The starting design was a 65-residue minibinder that laid two helices, joined by an acidic loop, against a largely helical surface of a bacterial nucleoside 2-deoxyribosyltransferase.

Target sequence: MTVFFATSKRFYQEAEQIVNLIKNYGVIVYHPYFHLNPEAVDADPELKSRVTRQHFPEIDNSKIFYALLPKGYIGCSVTIELAYAYAKGKKIVVSEEPTEYAIRPMVLEVCNPKQFIARFKKT

Starting binder sequence: QSPSPEEQQELAIELLIAAAKKMLQNPDDDDEDEEDRILLRMFLEEFEEMGFDVSEVLAILKSAQ

Here is the predicted structure of the unmutated complex.
């Protein structure tokens, strides 16, 4: 099972905890670089282009696009990534109902982090 | 209920339009600034290669310059 994990930078601390738990169950997870210094990336246009372009093959290789949306918040970066994943026919799963109405028709499932983690436990 | 491939493309374009409008309205969101613009432009190139009509999104981005 391969997951593309997306969230806004403000939620990276919570996201890292979730990603580490699902990785412990042997899930292949593509996720943001939680500790990358954006100022260093912004100073190097070629590095910035390469880091951003990595999202395409990571989404392409995933089966599930999972977005962590505390209180339904979705930022512009995650919105764009979700649109790409949806256009590529990926299963869109979100942690909470998004406040943005344009996204709701694309959502296959609402699955909070605990339910999502439990999905990968062996029984 | 699964949307058709054409419906999926239309919904994805509508979402990109919404994202572009958000960037114009909230340029001061520190999570969503210059990186959002770069990401959107790169994804628009990919959508265009996939055969999507991205002209409306591009027009919105040009109006912000």
């Amino acid at each position: 099972m391969t997951v593309f994990f997306a969230t806004s930078k403000r939620f990276y601390q919570e996201a890292e905890q979730i990603v580490n738990l699902i990785k412990n169950y042997g899930v292949i997870v593509y996720h943001p670089y939680f500790h990358l210094n954006p100022e260093a990336v912004d100073a190097d246009p070629e590095l910035k282009s390469r880091v951003t372009r990595q999202h395409f093959p990571e989404i392409d290789n995933s089966k599930i696009f999972y977005a962590l949306l505390p209180k339904g918040y979705i930022g512009c970066s995650v919105t764009i990534e979700l649109a790409y994943a949806y256009a590529k026919g990926k299963k869109i799963v979100v942690s909470e109902e998004p406040t943005e109405y344009a996204i709701r028709p694309m959502v296959l499932e609402v699955c909070n982090p605990k339910q999502f983690i439990a999905r990968f436990k062996k029984t | 209920q699964s949307p058709s491939p054409e419906e999926q493309q239309e919904l994805a374009i509508e979402l990109l339009i919404a994202a572009a409008k958000k960037m114009l309205q909230n340029p001061d969101d520190d999570d969503e600034d210059e990186e959002d613009r770069i990401l959107l432009r790169m994804f628009l190139e990919e959508f265009e290669e996939m055969g999507f009509d991205v002209s409306e999104v591009l027009a919105i981005l040009k109006s912000a310059q």

Binder helix 1 ran from the target's Y86 past A83, T79 and I80 to C76, with L15, L16 and A19 along its contact face. Helix 2 set L39, M42, F43 and F47 against a stretch of the target that included T52, F56, I80 and Y84. Near the loop, binder D29 and D36 hydrogen-bonded to target Y73 and S77, respectively.

All structures and outcomes described here were computed, and none was measured in an assay. Each variant was built on the best design so far, called the reference, and its mutations were carried forward only if it improved on that design. Mutated positions always belong to the binder.

Engineered into the starting design, the E34->A/D36->E mutations were predicted to loosen binding. In helix 2, E34 had only grazed target K48, whereas D36 had rested against target C76 and hydrogen-bonded to S77, including its backbone. Glutamate keeps the charge but may be too long for that close polar arrangement. The variant could not be placed reliably on the target, and neither mutation could be blamed alone.

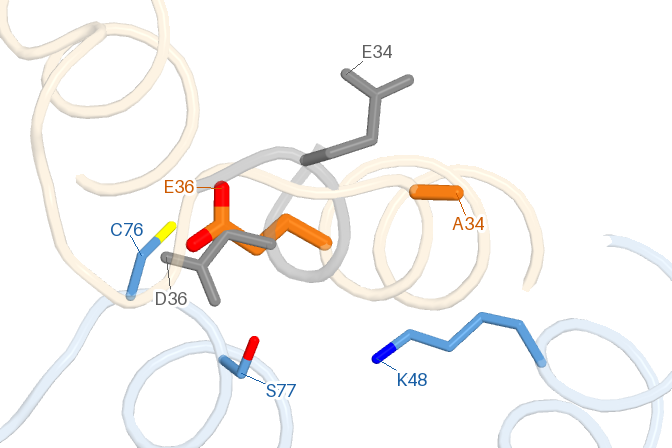
E34->A/D36->E near target K48, C76 and S77, with old side chains in gray, new ones in orange and target residues in blue. Each close-up shows one of several predicted models, with close polar atoms joined by dashes; the text counts only contacts that most of the models share.

With Q8->F, binding was predicted to be poorer. Q8, early in helix 1, had lain against target Y86. A phenylalanine might in principle stack on that tyrosine, but no dependable bound arrangement emerged. The rigid ring may have fitted less well than the flexible amide.

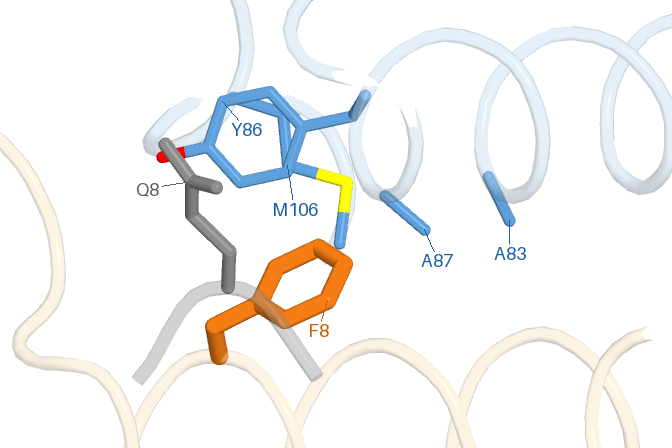
Q8->F beside target A83, Y86, A87 and M106.

Judged against the reference, the M42->E variant's predicted hold was neither firmer nor looser. M42 in helix 2 had contacted target T52, R53 and F56. The glutamate stayed against R53 and F56, formed a salt bridge with R53 and hydrogen-bonded to target S49. These polar gains may have been offset by the loss of a nonpolar side chain, or by binder D36 losing its contacts with target C76 and the S77 backbone.

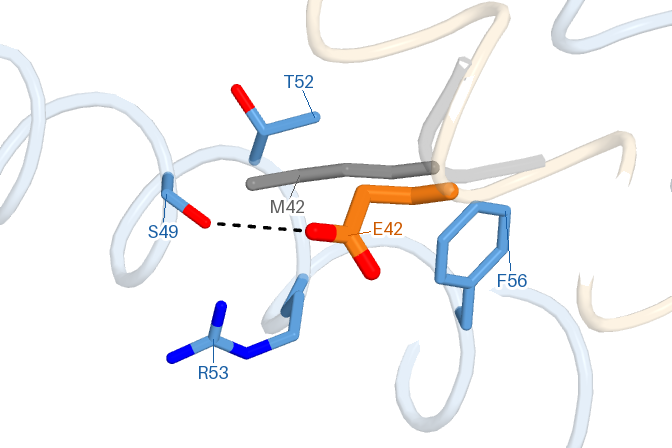
M42->E among target S49, T52, R53 and F56.

In the E32->F/F47->D variant, the modelled interaction was disfavoured. Loop residue E32 had merely brushed target S8, Y73 and S77, while F47 in helix 2 had covered target A83, Y84 and A87. Putting a charge on that nonpolar patch was the likelier cause, although the mutations were not separated and the model gave no trustworthy pose to inspect.

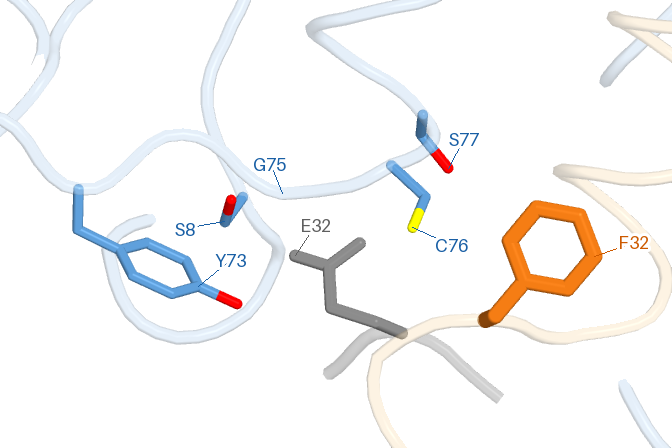
E32->F near target S8, Y73, G75, C76 and S77.

The L15->Q/F52->M variant was predicted to bind about as well as the reference. L15 in helix 1 had nestled among target T79, A83, A102, I103 and M106. Glutamine gave up T79 and A83 but kept the rest and hydrogen-bonded to the A102 backbone, which perhaps compensated for placing an amide in nonpolar surroundings. In the loop after helix 2, M52 lost the contact F52 had made with target A87. Binder D30 and D31 also gained polar contacts, with target R10 and Y73.

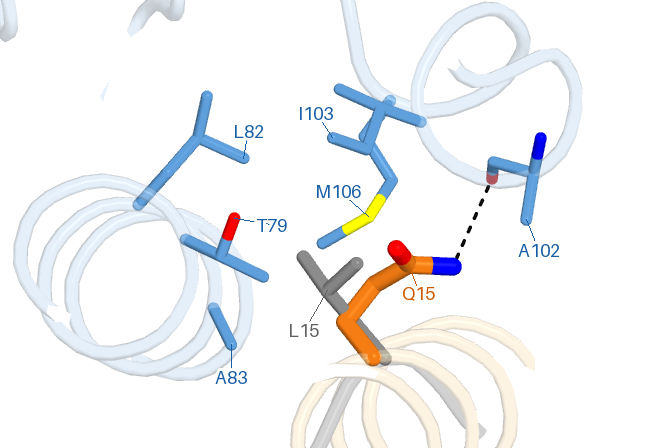
L15->Q among target T79, A83, A102, I103 and M106.

Introduced into the reference, the K22->I mutation loosened predicted binding. K22, late in helix 1, had lain along target C76 and formed a salt bridge with E100. Isoleucine is shorter, branched and unable to make polar contacts through its side chain, so the site probably needed reach and a polar tip. The variant's position on the target remained uncertain.

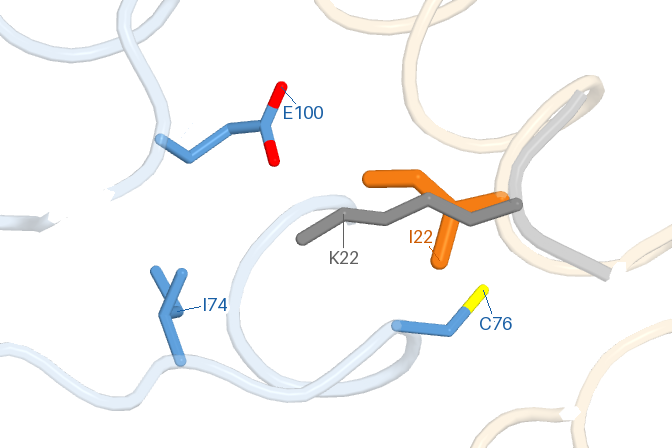
K22->I near target I74, C76 and E100.

With Q8->L/L11->Y, binding was expected to be comparable. Both helix 1 positions had touched only Y86 on the target. L8 now also reached target A87, and the larger Y11 extended to target P105 and M106. This wider coverage brought no clear gain, a result the contacts did not explain.

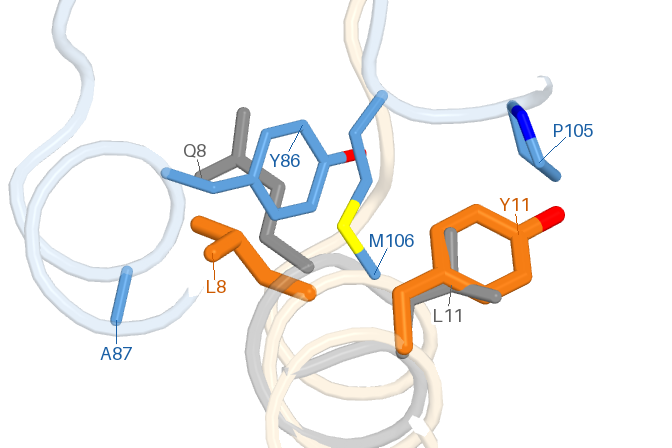
Q8->L/L11->Y beside target Y86, A87, P105 and M106.

Relative to the reference, the L11->P variant's computed hold was essentially unchanged. Proline kept the leucine's contact with target Y86, and binder E35 gained a salt bridge with target K48. Proline usually disrupts helices, and its tolerance here may have reflected a position fairly near the start of helix 1.

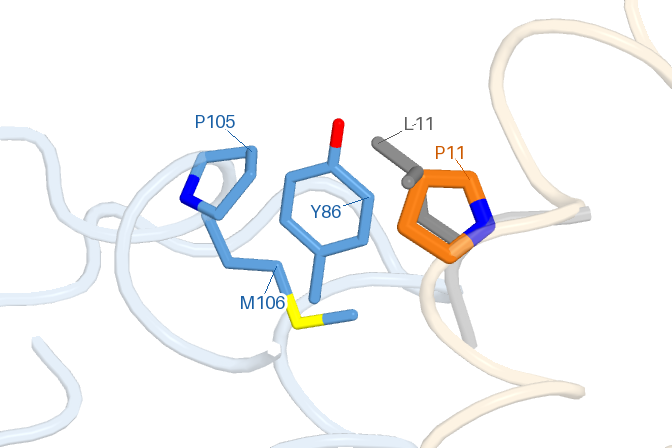
L11->P beside target Y86, P105 and M106.

Under L15->M/E34->Q, interaction with the target was predicted to be disfavoured. Methionine offered a longer, more flexible chain to the target's A102, I103 and M106, and glutamine removed a charge that had only skirted target K48. No reliable complex was obtained. Both variants lacking E34 had now fared worse, but each carried another mutation, so the cause remained open.

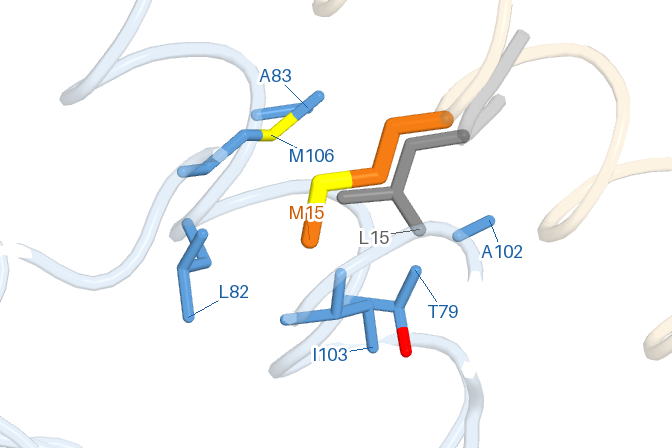
L15->M among target T79, A83, A102, I103 and M106.

The E45->I/F47->Y variant was predicted to bind worse. E45 in helix 2 had made no lasting contact with the target, while tyrosine added a hydroxyl to the ring that covered target A83, Y84 and A87. As with aspartate at position 47, polarity may have suited this patch poorly. However, the pose was unresolved, and E45->I could also have been responsible.

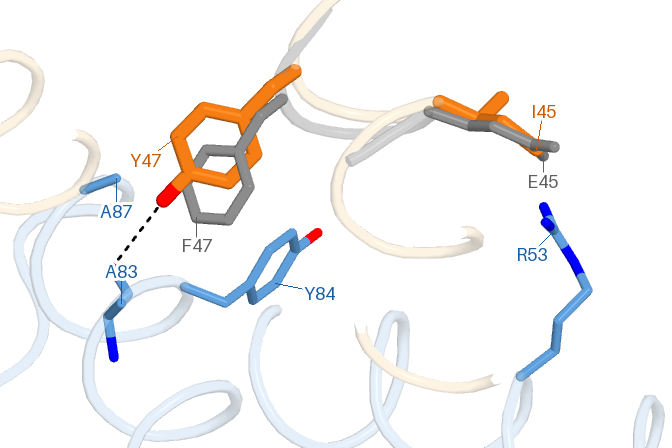
E45->I/F47->Y near target R53, A83, Y84 and A87.

Engineered into the reference, the K22->R mutation preserved predicted binding. Arginine lost the salt bridge with target E100 but hydrogen-bonded to the backbone of target I74 and lay against G75 and C76. Taken with the isoleucine result, this suggested that a long, basic side chain mattered more than the particular pairing with E100.

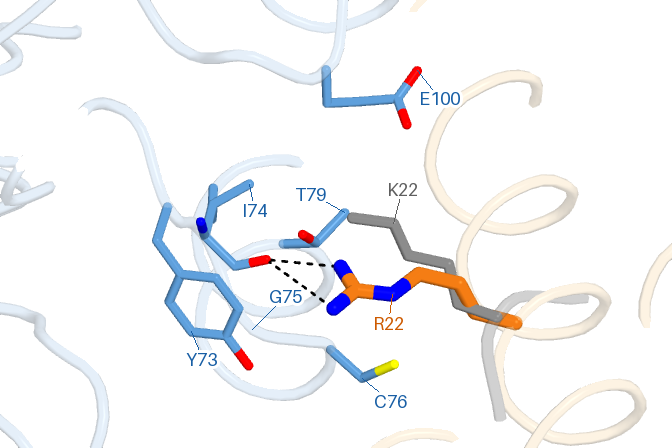
K22->R near target I74, G75, C76 and E100.

With L11->W/F52->Y, binding was predicted to be better, and this variant became the reference. W11 kept the contact with target Y86 and spread onto P105 and M106, while Y52 stayed against target A87 as the phenylalanine had. Binder M50 also gained contact with target Y84. Tyrosine at position 11 had reached the same target residues without benefit, so any advantage of tryptophan presumably lay in its broader, less polar ring system. A contribution from F52->Y could not be excluded.

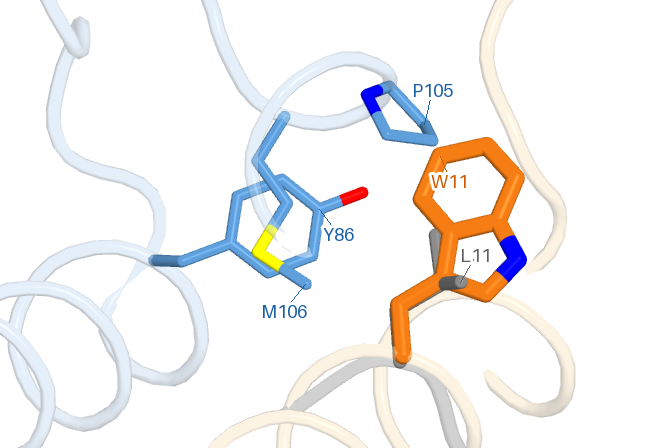
L11->W against target Y86, P105 and M106.

Judged against the new reference, the D30->A/E35->L variant's predicted hold was looser. Loop residue D30 had formed a salt bridge with target R10, and E35 in helix 2 had paired with target K9 and K48, despite lying close to the target's acidic D42. Alanine made no persistent contact, and leucine only skimmed target V41, K48 and T52. Losing these charge pairs probably outweighed relief of the repulsion, though the share of each mutation was unknown.

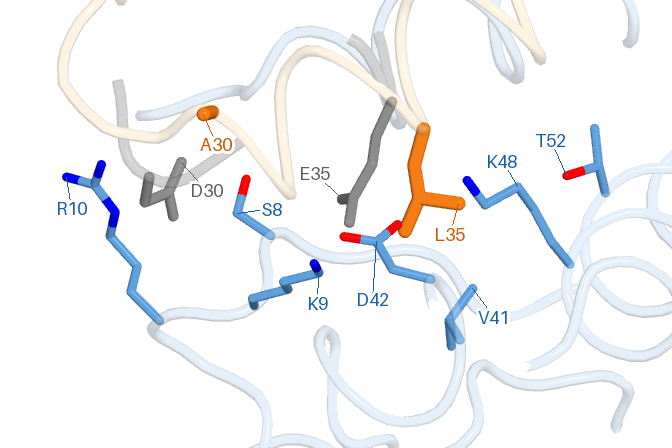
D30->A/E35->L near target K9, R10, D42 and K48.

Under F43->A, the modelled interaction was strongly favoured, and the mutation was carried forward. F43, in the middle of helix 2, had pressed against target F56, I80, E81 and Y84, whereas alanine touched only F56. Elsewhere, binder D36 regained a hydrogen bond to the target's S77 backbone, and E35 moved away from target D42, toward T52 and the likewise acidic E81. The contacts alone did not account for so large a gain. One inference was that the ring had crowded the site, and that removing it let the helix settle more comfortably.

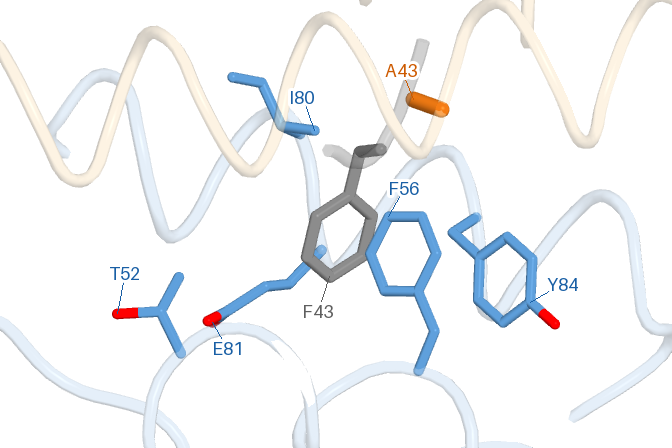
F43->A facing target F56, I80, E81 and Y84.

The A12->V/L39->M variant was predicted to bind about as well as this reference. In helix 1, A12 had been at the fringe of target A83, Y86 and M106, and valine made fuller contact with Y86. In helix 2, M39 kept the leucine's contacts with target T52, F56, S77, I80 and E81 and added H55. Either these modest additions mattered little, or their effects cancelled.

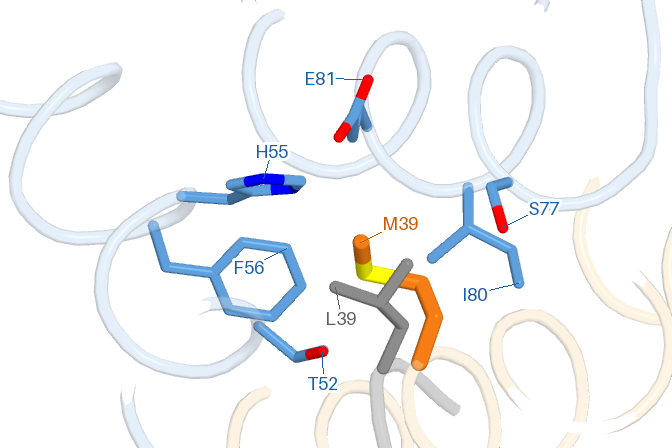
L39->M among target T52, H55, F56, S77, I80 and E81.

Built into the reference, the L39->M/E46->L mutations left predicted binding much the same. M39 occupied roughly the leucine's site, this time without target S77, and L46 lay against target F56 and Y84 just as the glutamate had. Position 39 thus appeared to accept either aliphatic chain, while position 46 seemed to rely on its carbon atoms more than its charge.

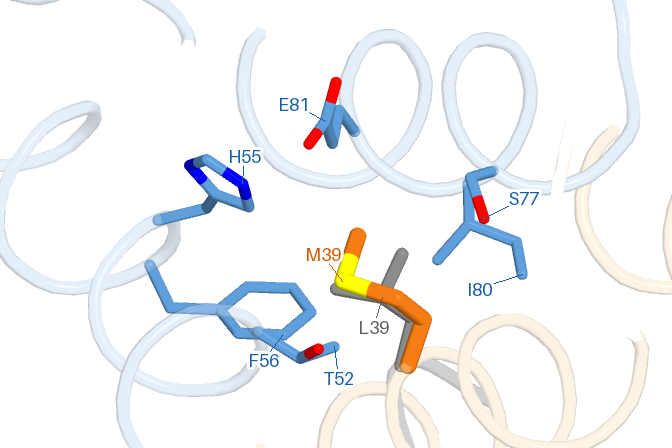
L39->M surrounded by target T52, H55, F56, S77, I80 and E81.

With L16->D, binding was predicted to be far poorer. L16 in helix 1 had rested on target I80 and A83, and the aspartate scarcely reached either. A short, charged side chain on this nonpolar face would lose hydrophobic contact and be costly to shield from water, and it may also have disturbed the binder's own helices. A new salt bridge between binder E46 and target K88 did not make up the loss.

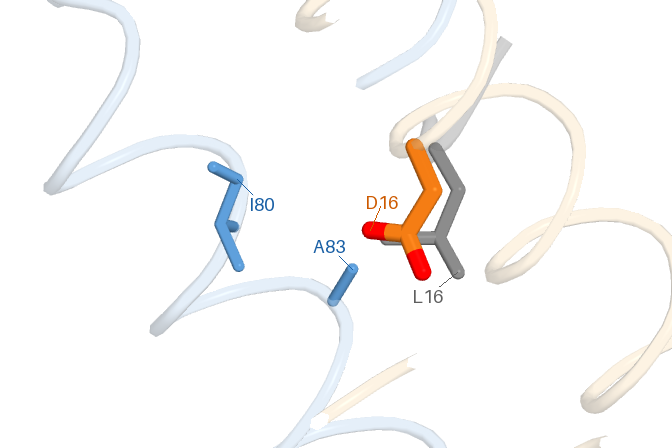
L16->D opposite target I80 and A83.

Compared with the reference, the A12->V/D36->S variant's predicted hold was firmer, and both mutations were kept. V12 again met target Y86. S36 retained a hydrogen bond to target S77 but gave up the aspartate's contacts with C76 and the S77 backbone, while binder D29 regained a salt bridge with target R10. Because A12->V had brought no gain alongside L39->M, serine was the likelier contributor, although it was never tested alone. A small, neutral hydroxyl may suit this site, consistent with the poorer result for the variant carrying glutamate there.

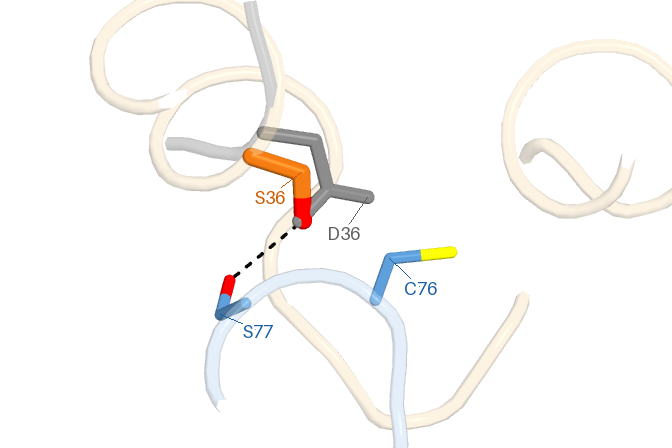
D36->S beside target C76 and S77.

The best design overall carried L11->W/A12->V/D36->S/F43->A/F52->Y. It was predicted to bind far better than the starting design, with a confidently modelled interface.

Final binder sequence: QSPSPEEQQEWVIELLIAAAKKMLQNPDDDDEDEESRILLRMALEEFEEMGYDVSEVLAILKSAQ

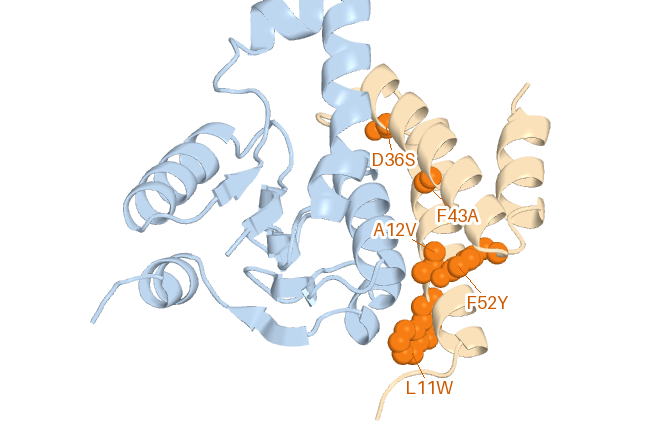
The whole final complex, with the target in pale blue, the binder in pale orange and the side chains that differ from the start as orange spheres.

For this target, the predictions favoured a largely nonpolar face on both binder helices, with polar residues around the connecting loop. On helix 1, they favoured a broad aromatic at position 11 over target Y86, P105 and M106, with Q8 and V12 also against Y86. L15 sat beside target A102, I103 and M106, where glutamine was tolerated in one pairing, and A19 faced T79 and I80. Position 22 called for lysine or arginine near target C76. Leucine was much preferred to aspartate at position 16, even though L16 showed no steady target contact in the final model.

On helix 2, the clearest preference was for alanine over phenylalanine at position 43, opposite target F56. Around it, the predictions supported leucine or methionine at 39 against target T52, F56 and I80, and phenylalanine at 47 against target Y84 and A87. Positions 42 and 46 accepted either glutamate or an aliphatic chain. Toward the loop, the favoured designs had a small hydrogen-bonding residue at 36 for target S77 and kept acidic residues at 29, 30 and 35, near the target's K9, R10 and K48.

The predictions argued against bulk at binder position 43, a negative charge at 16, isoleucine at 22 and phenylalanine at 8. On the weaker evidence of paired mutations, they also discouraged polar groups at 47, a longer acid at 36, replacing E34, and removing the charges at 30 and 35 together.